Mutating an antibody Fv against human RUSC1

The target, from the human AP-4 complex accessory subunit RUSC1: DVGHLVLTTLCPALHALVADGLKPFRKDLITGQRRSSPWSVVEASVKPGSSTRSLGTLYSQVSRLAPLSSSRSRFHAFILGLLNTKQLELWFSSLQEDAGLLSLLYLPTGFFSLARGGCPSLSTELLLLLQPLSVLTFHLDLLFE

The starting antibody Fv: VH: QVQLVQSGAEVKKPGSSVKVSCKASGYTFKDYWIEWVRQAPGQGLEWMGMINPRGGSTTYNQRFKGRVTITADESTSTAYMELSSLRSEDTAVYYCAREESDSGWYFDLWGQGTLVTVSS VL: DIVMTQTPLSLSVTPGQPASISCRSSQSLLYFEGYTYLHWYLQKPGQSPQLLIYEVSNRFSGVPDRFSGSGSGTDFTLKISRVEAEDVGVYYCMQGTYYPLTFGQGTKLEIK

Co-folded model of the target and the binder:
């Protein structure tokens, strides 16, 4: 079914994309070198000043889902929520536009660093692939796993 | 079977270097970070550093002041830890452990350990 | 560096009785929305460490339900409701949020 296909193909593919070239840490002015993961990219991307209110609402919803036992499951649930709320393209667009965050989180060889600098067609190609998913109607269970 | 198998015990003289290998099998090597932890005789666990095999980025414990170099060879699914300028206090069991890059940041699988003895 | 302090450092327990191990961090391990990357490992005699509890309270696969974890912020506890002979070894807490990753000193559990 559609939910199974999204969970077994799309979510892992997007997880791998966000993980590409991700540094294992970022500086935290208060507590030192904080570890990073694809889920921590989501957290950083939706904090004040970097997103629409609806993205922050979804993040908060996923963060409170007690049955999710791993950061990967939380990342997948966030992707499913983006599909349900037609925000998949919006989230990736907002992430790609945040130059400061990208330089903090990613090596220069990572997908998003390349998409911002030496190979800007990557950004356009990603958004074109995601756009049809952002207009389709989904009713996916965030705890589907 | 999912496992990490480390190279055998070594006896080294002060001032030399040691390179410990950690071969992964039964899982997708580049989906997991490799962490290195040592344990001096009768002592607790001390984290040394890590490598993300996807891209080769590393982070080290500054207590070793550049004496540690961690590398990975994806083609053989093997990580390496090299400790240089050995001292007698570097005598310890050296472990590798894996950690999924996007989980709760815990070590779910450990190698069997490699005893390195530094003596004159 | 975040210092992890365990108490007690040694514990002798009669089989069938409960045991409790405390772990305190030198600064808060609280992550956004309440997630805390505090983990517990057991090193049985002659073996490598093995994961028991991840993220404060979640039992790893295959870990008996007599093990439980709790706590928040800076104070964490591992409990064994009924100690068995196979539980002998050294217990370590670890924080996984900030580099360098740090472990508690260990608590040696023995059967008396």
């Amino acid at each position: 079914d559609v939910g199974h296909l999204v969970l077994t193909t799309l979510c892992p593919a997007l997880h791998a994309l966000v993980a590409d070239g991700l540094k294992p840490f970022r500086k935290d002015l208060i507590t030192g070198q904080r570890r990073s993961s694809p889920w921590s990219v989501v957290e950083a991307s939706v904090k004040p000043g970097s997103s629409t209110r609806s993205l922050g609402t979804l993040y908060s919803q996923v963060s409170r889902l007690a049955p999710l036992s791993s950061s990967r499951s939380r990342f997948h649930a966030f992707i499913l929520g983006l599909l349900n709320t037609k925000q998949l393209e919006l989230w990736f667009s907002s992430l790609q536009e945040d130059a400061g965050l990208l330089s903090l989180l990613y090596l220069p060889t990572g997908f998003f660093s390349l998409a911002r600098g030496g190979c800007p067609s990557l950004s356009t190609e990603l958004l074109l692939l995601l756009q049809p998913l952002s207009v389709l109607t989904f009713h996916l269970d965030l705890l589907f796993e | 079977q999912v496992q990490l198998v480390q190279s055998g015990a070594e006896v080294k003289k002060p001032g030399s270097s040691v390179k410990v290998s950690c071969k992964a099998s039964g899982y997708t090597f580049k989906d997991y970070w490799i962490e290195w932890v040592r344990q001096a005789p009768g002592q607790g666990l001390e984290w040394m550093g890590m490598i993300n095999p996807r891209g080769g980025s590393t982070t080290y414990n500054q207590r070793f002041k550049g004496r540690v170099t961690i590398t990975a060879d994806e083609s053989t699914s093997t990580a390496y830890m090299e400790l240089s300028s050995l001292r007698s206090e570097d005598t310890a069991v050296y472990y590798c452990a894996r950690e999924e890059s996007d989980s709760g940041w815990y070590f779910d699988l450990w190698g069997q350990g490699t005893l390195v003895t530094v003596s004159s | 560096d975040i210092v992890m302090t365990q108490t007690p450092l040694s514990l002798s327990v009669t089989p069938g009785q409960p045991a409790s191990i405390s772990c305190r961090s030198s600064q808060s391990l609280l992550y956004f929305e309440g997630y805390t990357y505090l983990h517990w490992y057991l090193q049985k005699p002659g073996q490598s460490p093995q994961l028991l509890i991840y993220e404060v309270s979640n039992r790893f696969s295959g870990v008996p339900d007599r093990f439980s974890g709790s706590g928040s912020g800076t104070d964490f506890t591992l409990k064994i409701s009924r100690v068995e002979a196979e539980d002998v070894g050294v217990y370590y807490c670890m924080q996984g949020t900030y580099y360098p990753l740090t472990f508690g000193q260990g608590t040696k559990l023995e059967i008396k």

The site centres on target Pro24 through Glu43, a stretch of loop, short strands and helix, with His15, Arg72 and Arg74 nearby. Target Arg35 forms salt bridges with VH Glu35 and VH Glu99, while target Pro24 lies against VH Trp33 and VH Met50. Antibody residues are labelled VH or VL, and numbering is sequential along each chain. All structures and outcomes here are computed, and none has been confirmed by experiment.

The first candidate changes VL Thr97 to Tyr in CDR-L3, and predicted affinity is essentially unchanged. Tyrosine keeps the backbone hydrogen bond to target Arg35 and adds packing and a hydrogen bond with Arg34. Losses elsewhere, including the salt bridge from VH Glu100 to target Arg72, may cancel these gains. The starting design remains the running best.

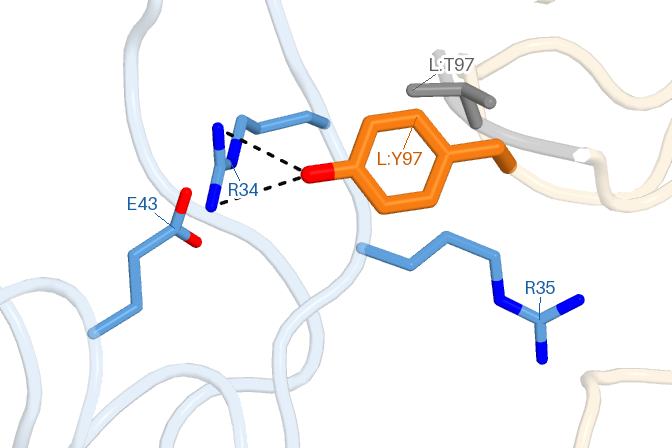
VL Thr97 to Tyr beside target Arg34, Arg35 and Glu43, with the old side chain gray, the new one orange and the target blue. Dashes in these pictures mark polar contacts in a single prediction; some don't hold up in repeat predictions, and the text doesn't count them.

Mutating VH Met50 to Leu in CDR-H2 gives a far poorer predicted binder. Methionine rests against target Pro24, whereas the leucine variant cannot be placed reliably on the target. Both side chains are nonpolar, so hydrophobicity alone seems insufficient here.

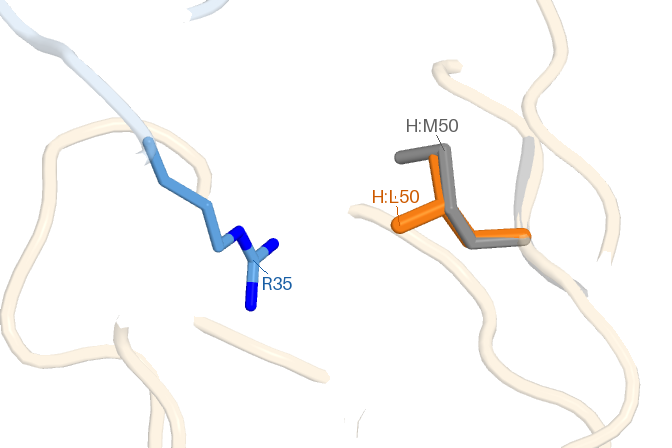
VH Met50 to Leu near target Arg35, with the previous binder superimposed on the new pose.

With VH Met50 to Lys, predicted affinity decreases sharply. The binding arrangement is uncertain, but a plausible cost is burying a positive charge beside the nonpolar ring of target Pro24.

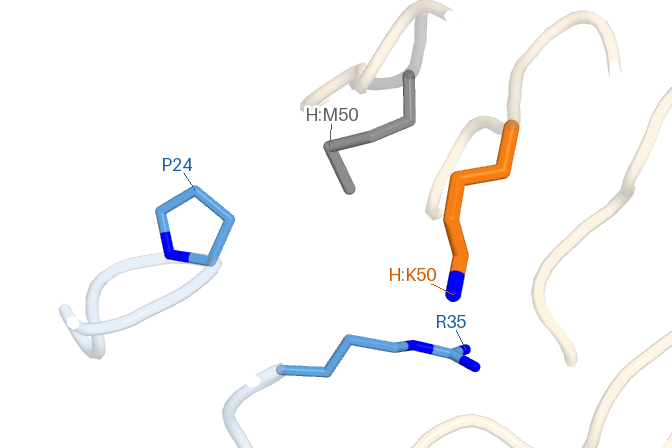
VH Met50 to Lys with target Pro24 and Arg35.

Changing VH Met50 to Ile improves the modelled interface. Isoleucine keeps the contact with target Pro24 while its surroundings adjust: VH Trp33 gains target Leu22 and loses Arg35, and VH Asn52 forms hydrogen bonds to the backbone of target Ala19 and Leu22. Isoleucine branches closer to the backbone than its isomer leucine, so shape probably separates their outcomes. This candidate becomes the running best.

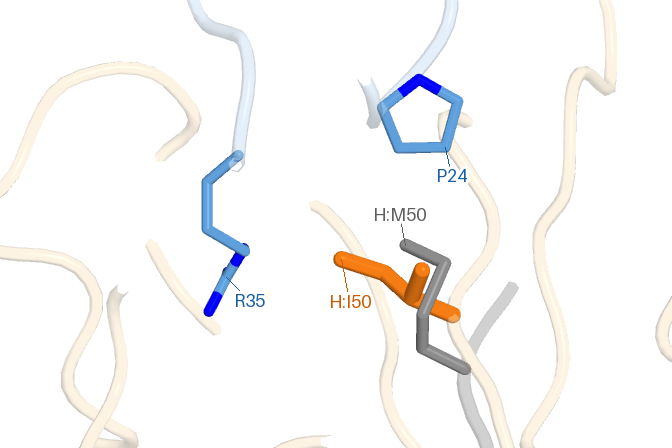
VH Met50 to Ile with target Pro24 and Arg35.

The next candidate takes VH Ile50 to Tyr and underperforms badly in silico. No dependable complex emerges. The space that isoleucine fills beside target Pro24 may be too small for an aromatic ring, and isoleucine stays.

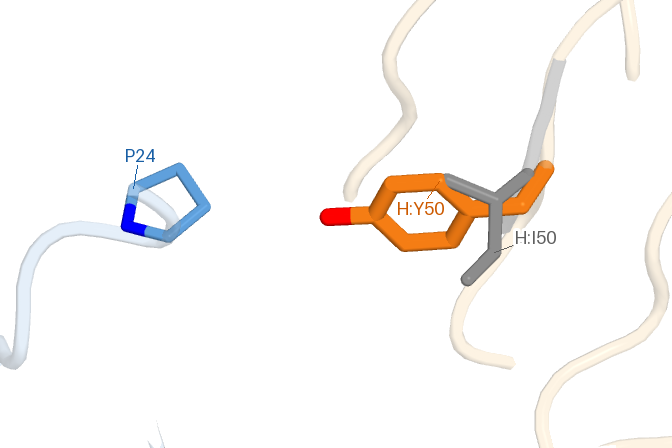
VH Ile50 to Tyr near target Pro24, with the previous binder superimposed on the new pose.

Pairing VH Trp33 to Val in CDR-H1 with VL Leu101 to Phe in CDR-L3 makes the modelled interface deteriorate greatly. In the running best, the tryptophan covers target Leu22, Pro24 and Ser36, and the leucine touches target Arg35. The new contacts are uncertain. Valine might leave a gap and phenylalanine might crowd the arginine, but their effects cannot be separated.

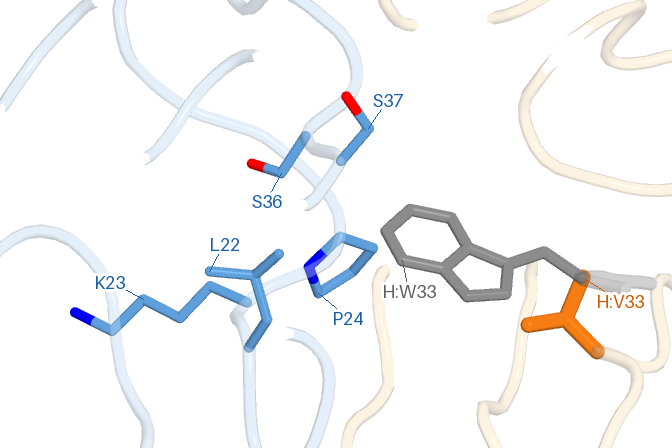
VH Trp33 to Val with target Leu22, Lys23, Pro24, Ser36 and Ser37.

A candidate combining VH Glu35 to Thr in CDR-H1 with VL Gly96 to Tyr in CDR-L3 is predicted to bind much more weakly. Both original residues hold target Arg35, the glutamate through a salt bridge and the glycine through a backbone hydrogen bond. Without a trustworthy structure, the lost charge and the added bulk both remain possible causes.

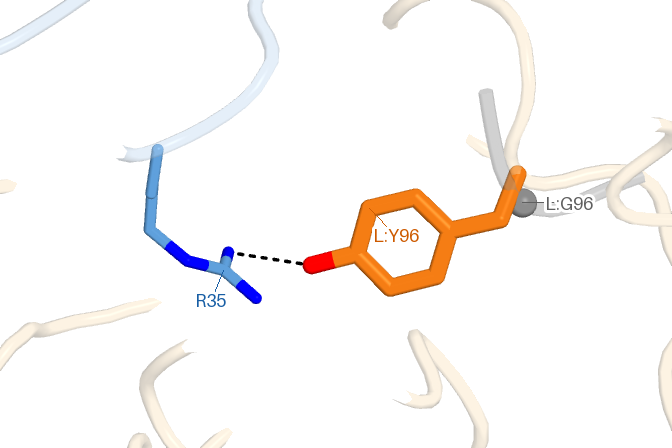
VL Gly96 to Tyr near target Arg35, with the previous binder superimposed on the new pose.

With VH Thr59 to Asp in CDR-H2 and VL Leu101 to Ile, predicted affinity increases greatly. Aspartate preserves threonine's packing against target Pro24 and Phe25 and adds a hydrogen bond to the Phe25 backbone. The VL side chain shifts from target Arg35 to Phe25, which the framework residue VH Trp47 now touches too. Enclosing this aromatic residue may outweigh the lost hydrogen bond from VL Gly96 to target Arg35, although neither mutation can be credited alone. Both enter the running best.

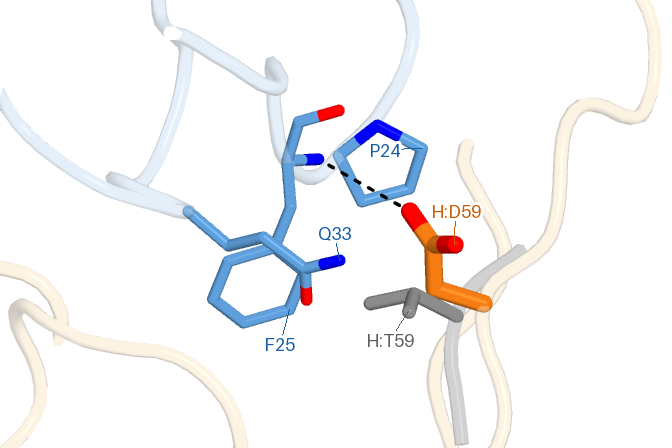
VH Thr59 to Asp with target Pro24, Phe25 and Gln33.

VH Ile50 to Gln, together with VH Ser101 to Ala in CDR-H3, yields a much poorer predicted binder, whose position on the target is unresolved. The serine only grazes target His15, Ser37, Pro38 and Arg72, whereas the isoleucine sits against target Pro24. Given the earlier sensitivity of VH position 50, the polar glutamine is the likelier cause, though this pair does not isolate it.

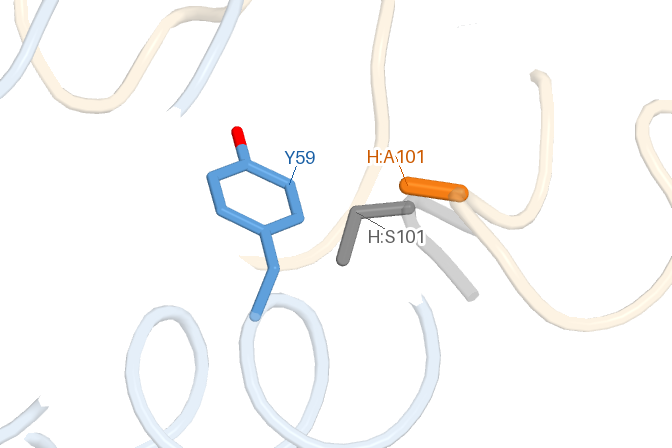
VH Ser101 to Ala near target Tyr59, with the previous binder superimposed on the new pose.

Combining VH Ser101 to Phe with VL Tyr35 to Trp in CDR-L1 leaves predicted affinity about level. Phenylalanine reaches target Ala19. Tryptophan adds target Ser69 and still lies against Arg74, but lacks tyrosine's hydrogen bond to it. The salt bridge from VH Glu100 to target Arg72 also disappears, so new packing may simply offset lost polar contacts. Neither mutation is kept.

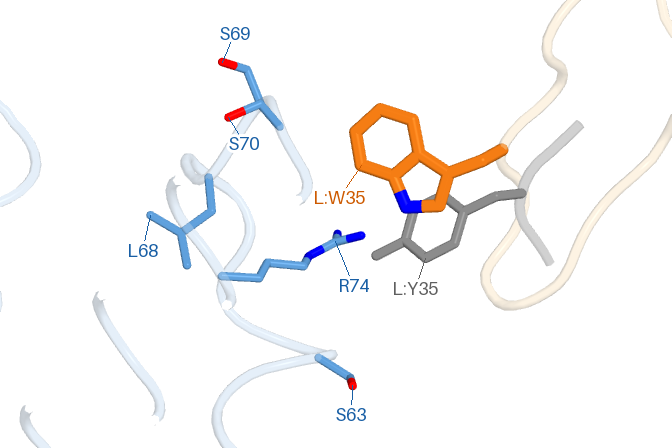
VL Tyr35 to Trp with target Ser63, Leu68, Ser69, Ser70 and Arg74.

The candidate carrying VH Ser101 to Tyr and, in CDR-L1, VL Phe32 to Tyr is predicted to bind more tightly. VH Tyr101 settles against target Ala19 and Pro38, where serine offered little surface. VL Tyr32 keeps target Glu43, exchanges Tyr59 for Arg34 and Lys47, and makes a hydrogen bond to Arg34, plausibly through its new hydroxyl. VH Trp105 also gains a hydrogen bond to the backbone of target Ser36. Either tyrosine could be responsible, and both join the running best.

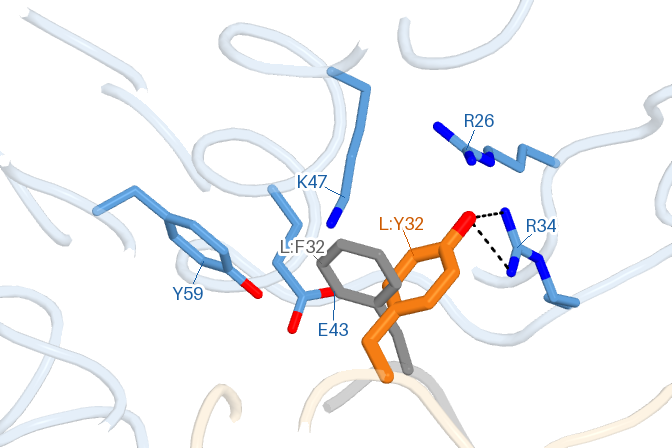
VL Phe32 to Tyr with target Arg26, Arg34, Glu43, Lys47 and Tyr59.

Mutating VH Ser57 to Leu in CDR-H2 decreases predicted affinity steeply. Serine touches target Leu107, which might seem a natural partner for another leucine, yet the variant has no reliable docking arrangement. There may be room only for a small residue.

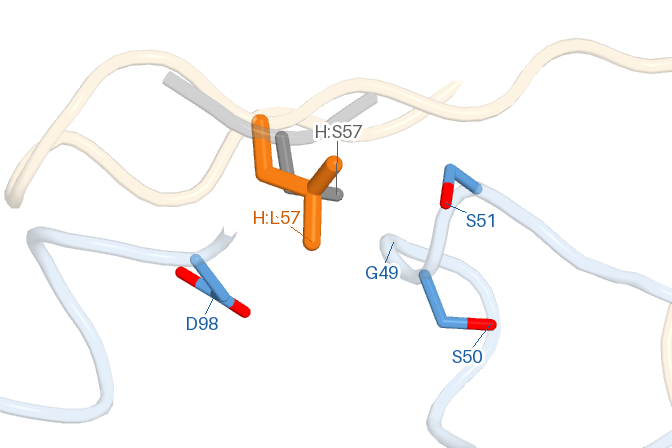
VH Ser57 to Leu near target Gly49, Ser50, Ser51 and Asp98, with the previous binder superimposed on the new pose.

When VH Ser57 to Phe accompanies VL Tyr35 to Gln, the modelled interface deteriorates severely. The new contacts cannot be read with confidence. Phenylalanine fits the idea of crowding at VH position 57, but the candidate also loses a tyrosine that hydrogen bonds to target Arg74 and the backbone of target Ser63, so either mutation could contribute.

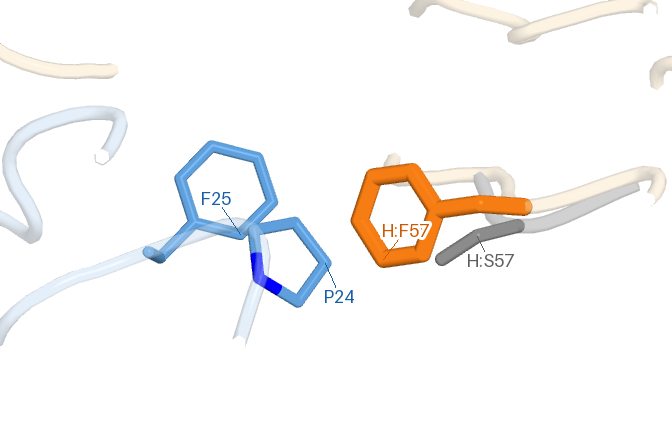
VH Ser57 to Phe near target Pro24 and Phe25, with the previous binder superimposed on the new pose.

A candidate with VH Arg54 to Tyr in CDR-H2 underperforms the running best in silico. Tyrosine retains the packing against target Ala16 and Ala19 and the backbone hydrogen bond with Gly21, and it also touches Asp20. That acidic target residue may favor arginine's positive charge. Farther away, the hydrogen bonds from VH Trp105 to target Ser36 and from VL Tyr32 to target Arg34 vanish, which may also matter. Arginine stays.

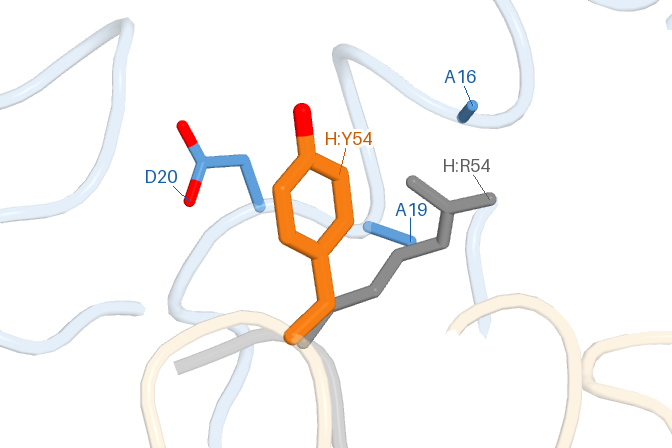
VH Arg54 to Tyr with target Ala16, Ala19 and Asp20.

The best design overall carries VH Met50 to Ile, VH Thr59 to Asp, VH Ser101 to Tyr, VL Phe32 to Tyr and VL Leu101 to Ile. It is a far better predicted binder than the start, and its interface is modelled with confidence.

Its sequence: VH: QVQLVQSGAEVKKPGSSVKVSCKASGYTFKDYWIEWVRQAPGQGLEWMGIINPRGGSTDYNQRFKGRVTITADESTSTAYMELSSLRSEDTAVYYCAREEYDSGWYFDLWGQGTLVTVSS VL: DIVMTQTPLSLSVTPGQPASISCRSSQSLLYYEGYTYLHWYLQKPGQSPQLLIYEVSNRFSGVPDRFSGSGSGTDFTLKISRVEAEDVGVYYCMQGTYYPITFGQGTKLEIK

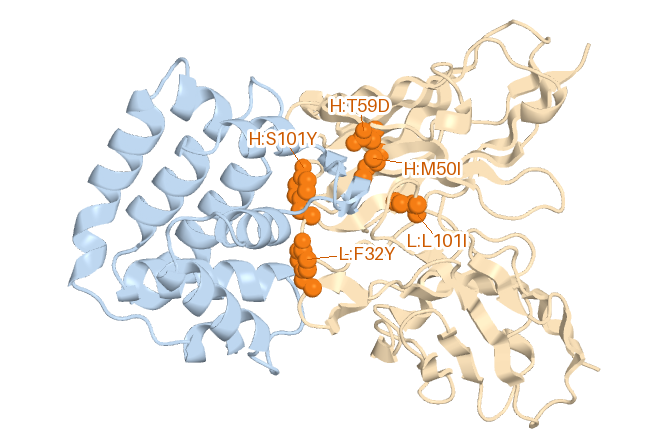
The whole final complex, with the target pale blue, the binder pale orange and side chains that differ from the start as orange spheres.

Against this target, the predictions favor a closely fitted nonpolar surface around Pro24 and Phe25, built from VH Trp33, VH Trp47, VH Ile50 and VL Ile101, with VH Asp59 bonding to the target backbone. The best model also keeps acidic VH Glu35 and VH Glu99 on target Arg35, and VH Asp102 hydrogen bonded to target His15 and Ser37. Tyrosines, which can both pack and hydrogen bond, are favored as a pair at VH position 101 and VL position 32, while VL Tyr35 holds target Arg74.

The predictions argue against leucine, lysine or tyrosine at VH position 50, bulk at VH position 57, and tyrosine in place of VH Arg54. On the weaker evidence of paired mutations, they also discourage shrinking VH Trp33, removing the charge of VH Glu35, or placing aromatic rings at VL positions 96 and 101 beside target Arg35.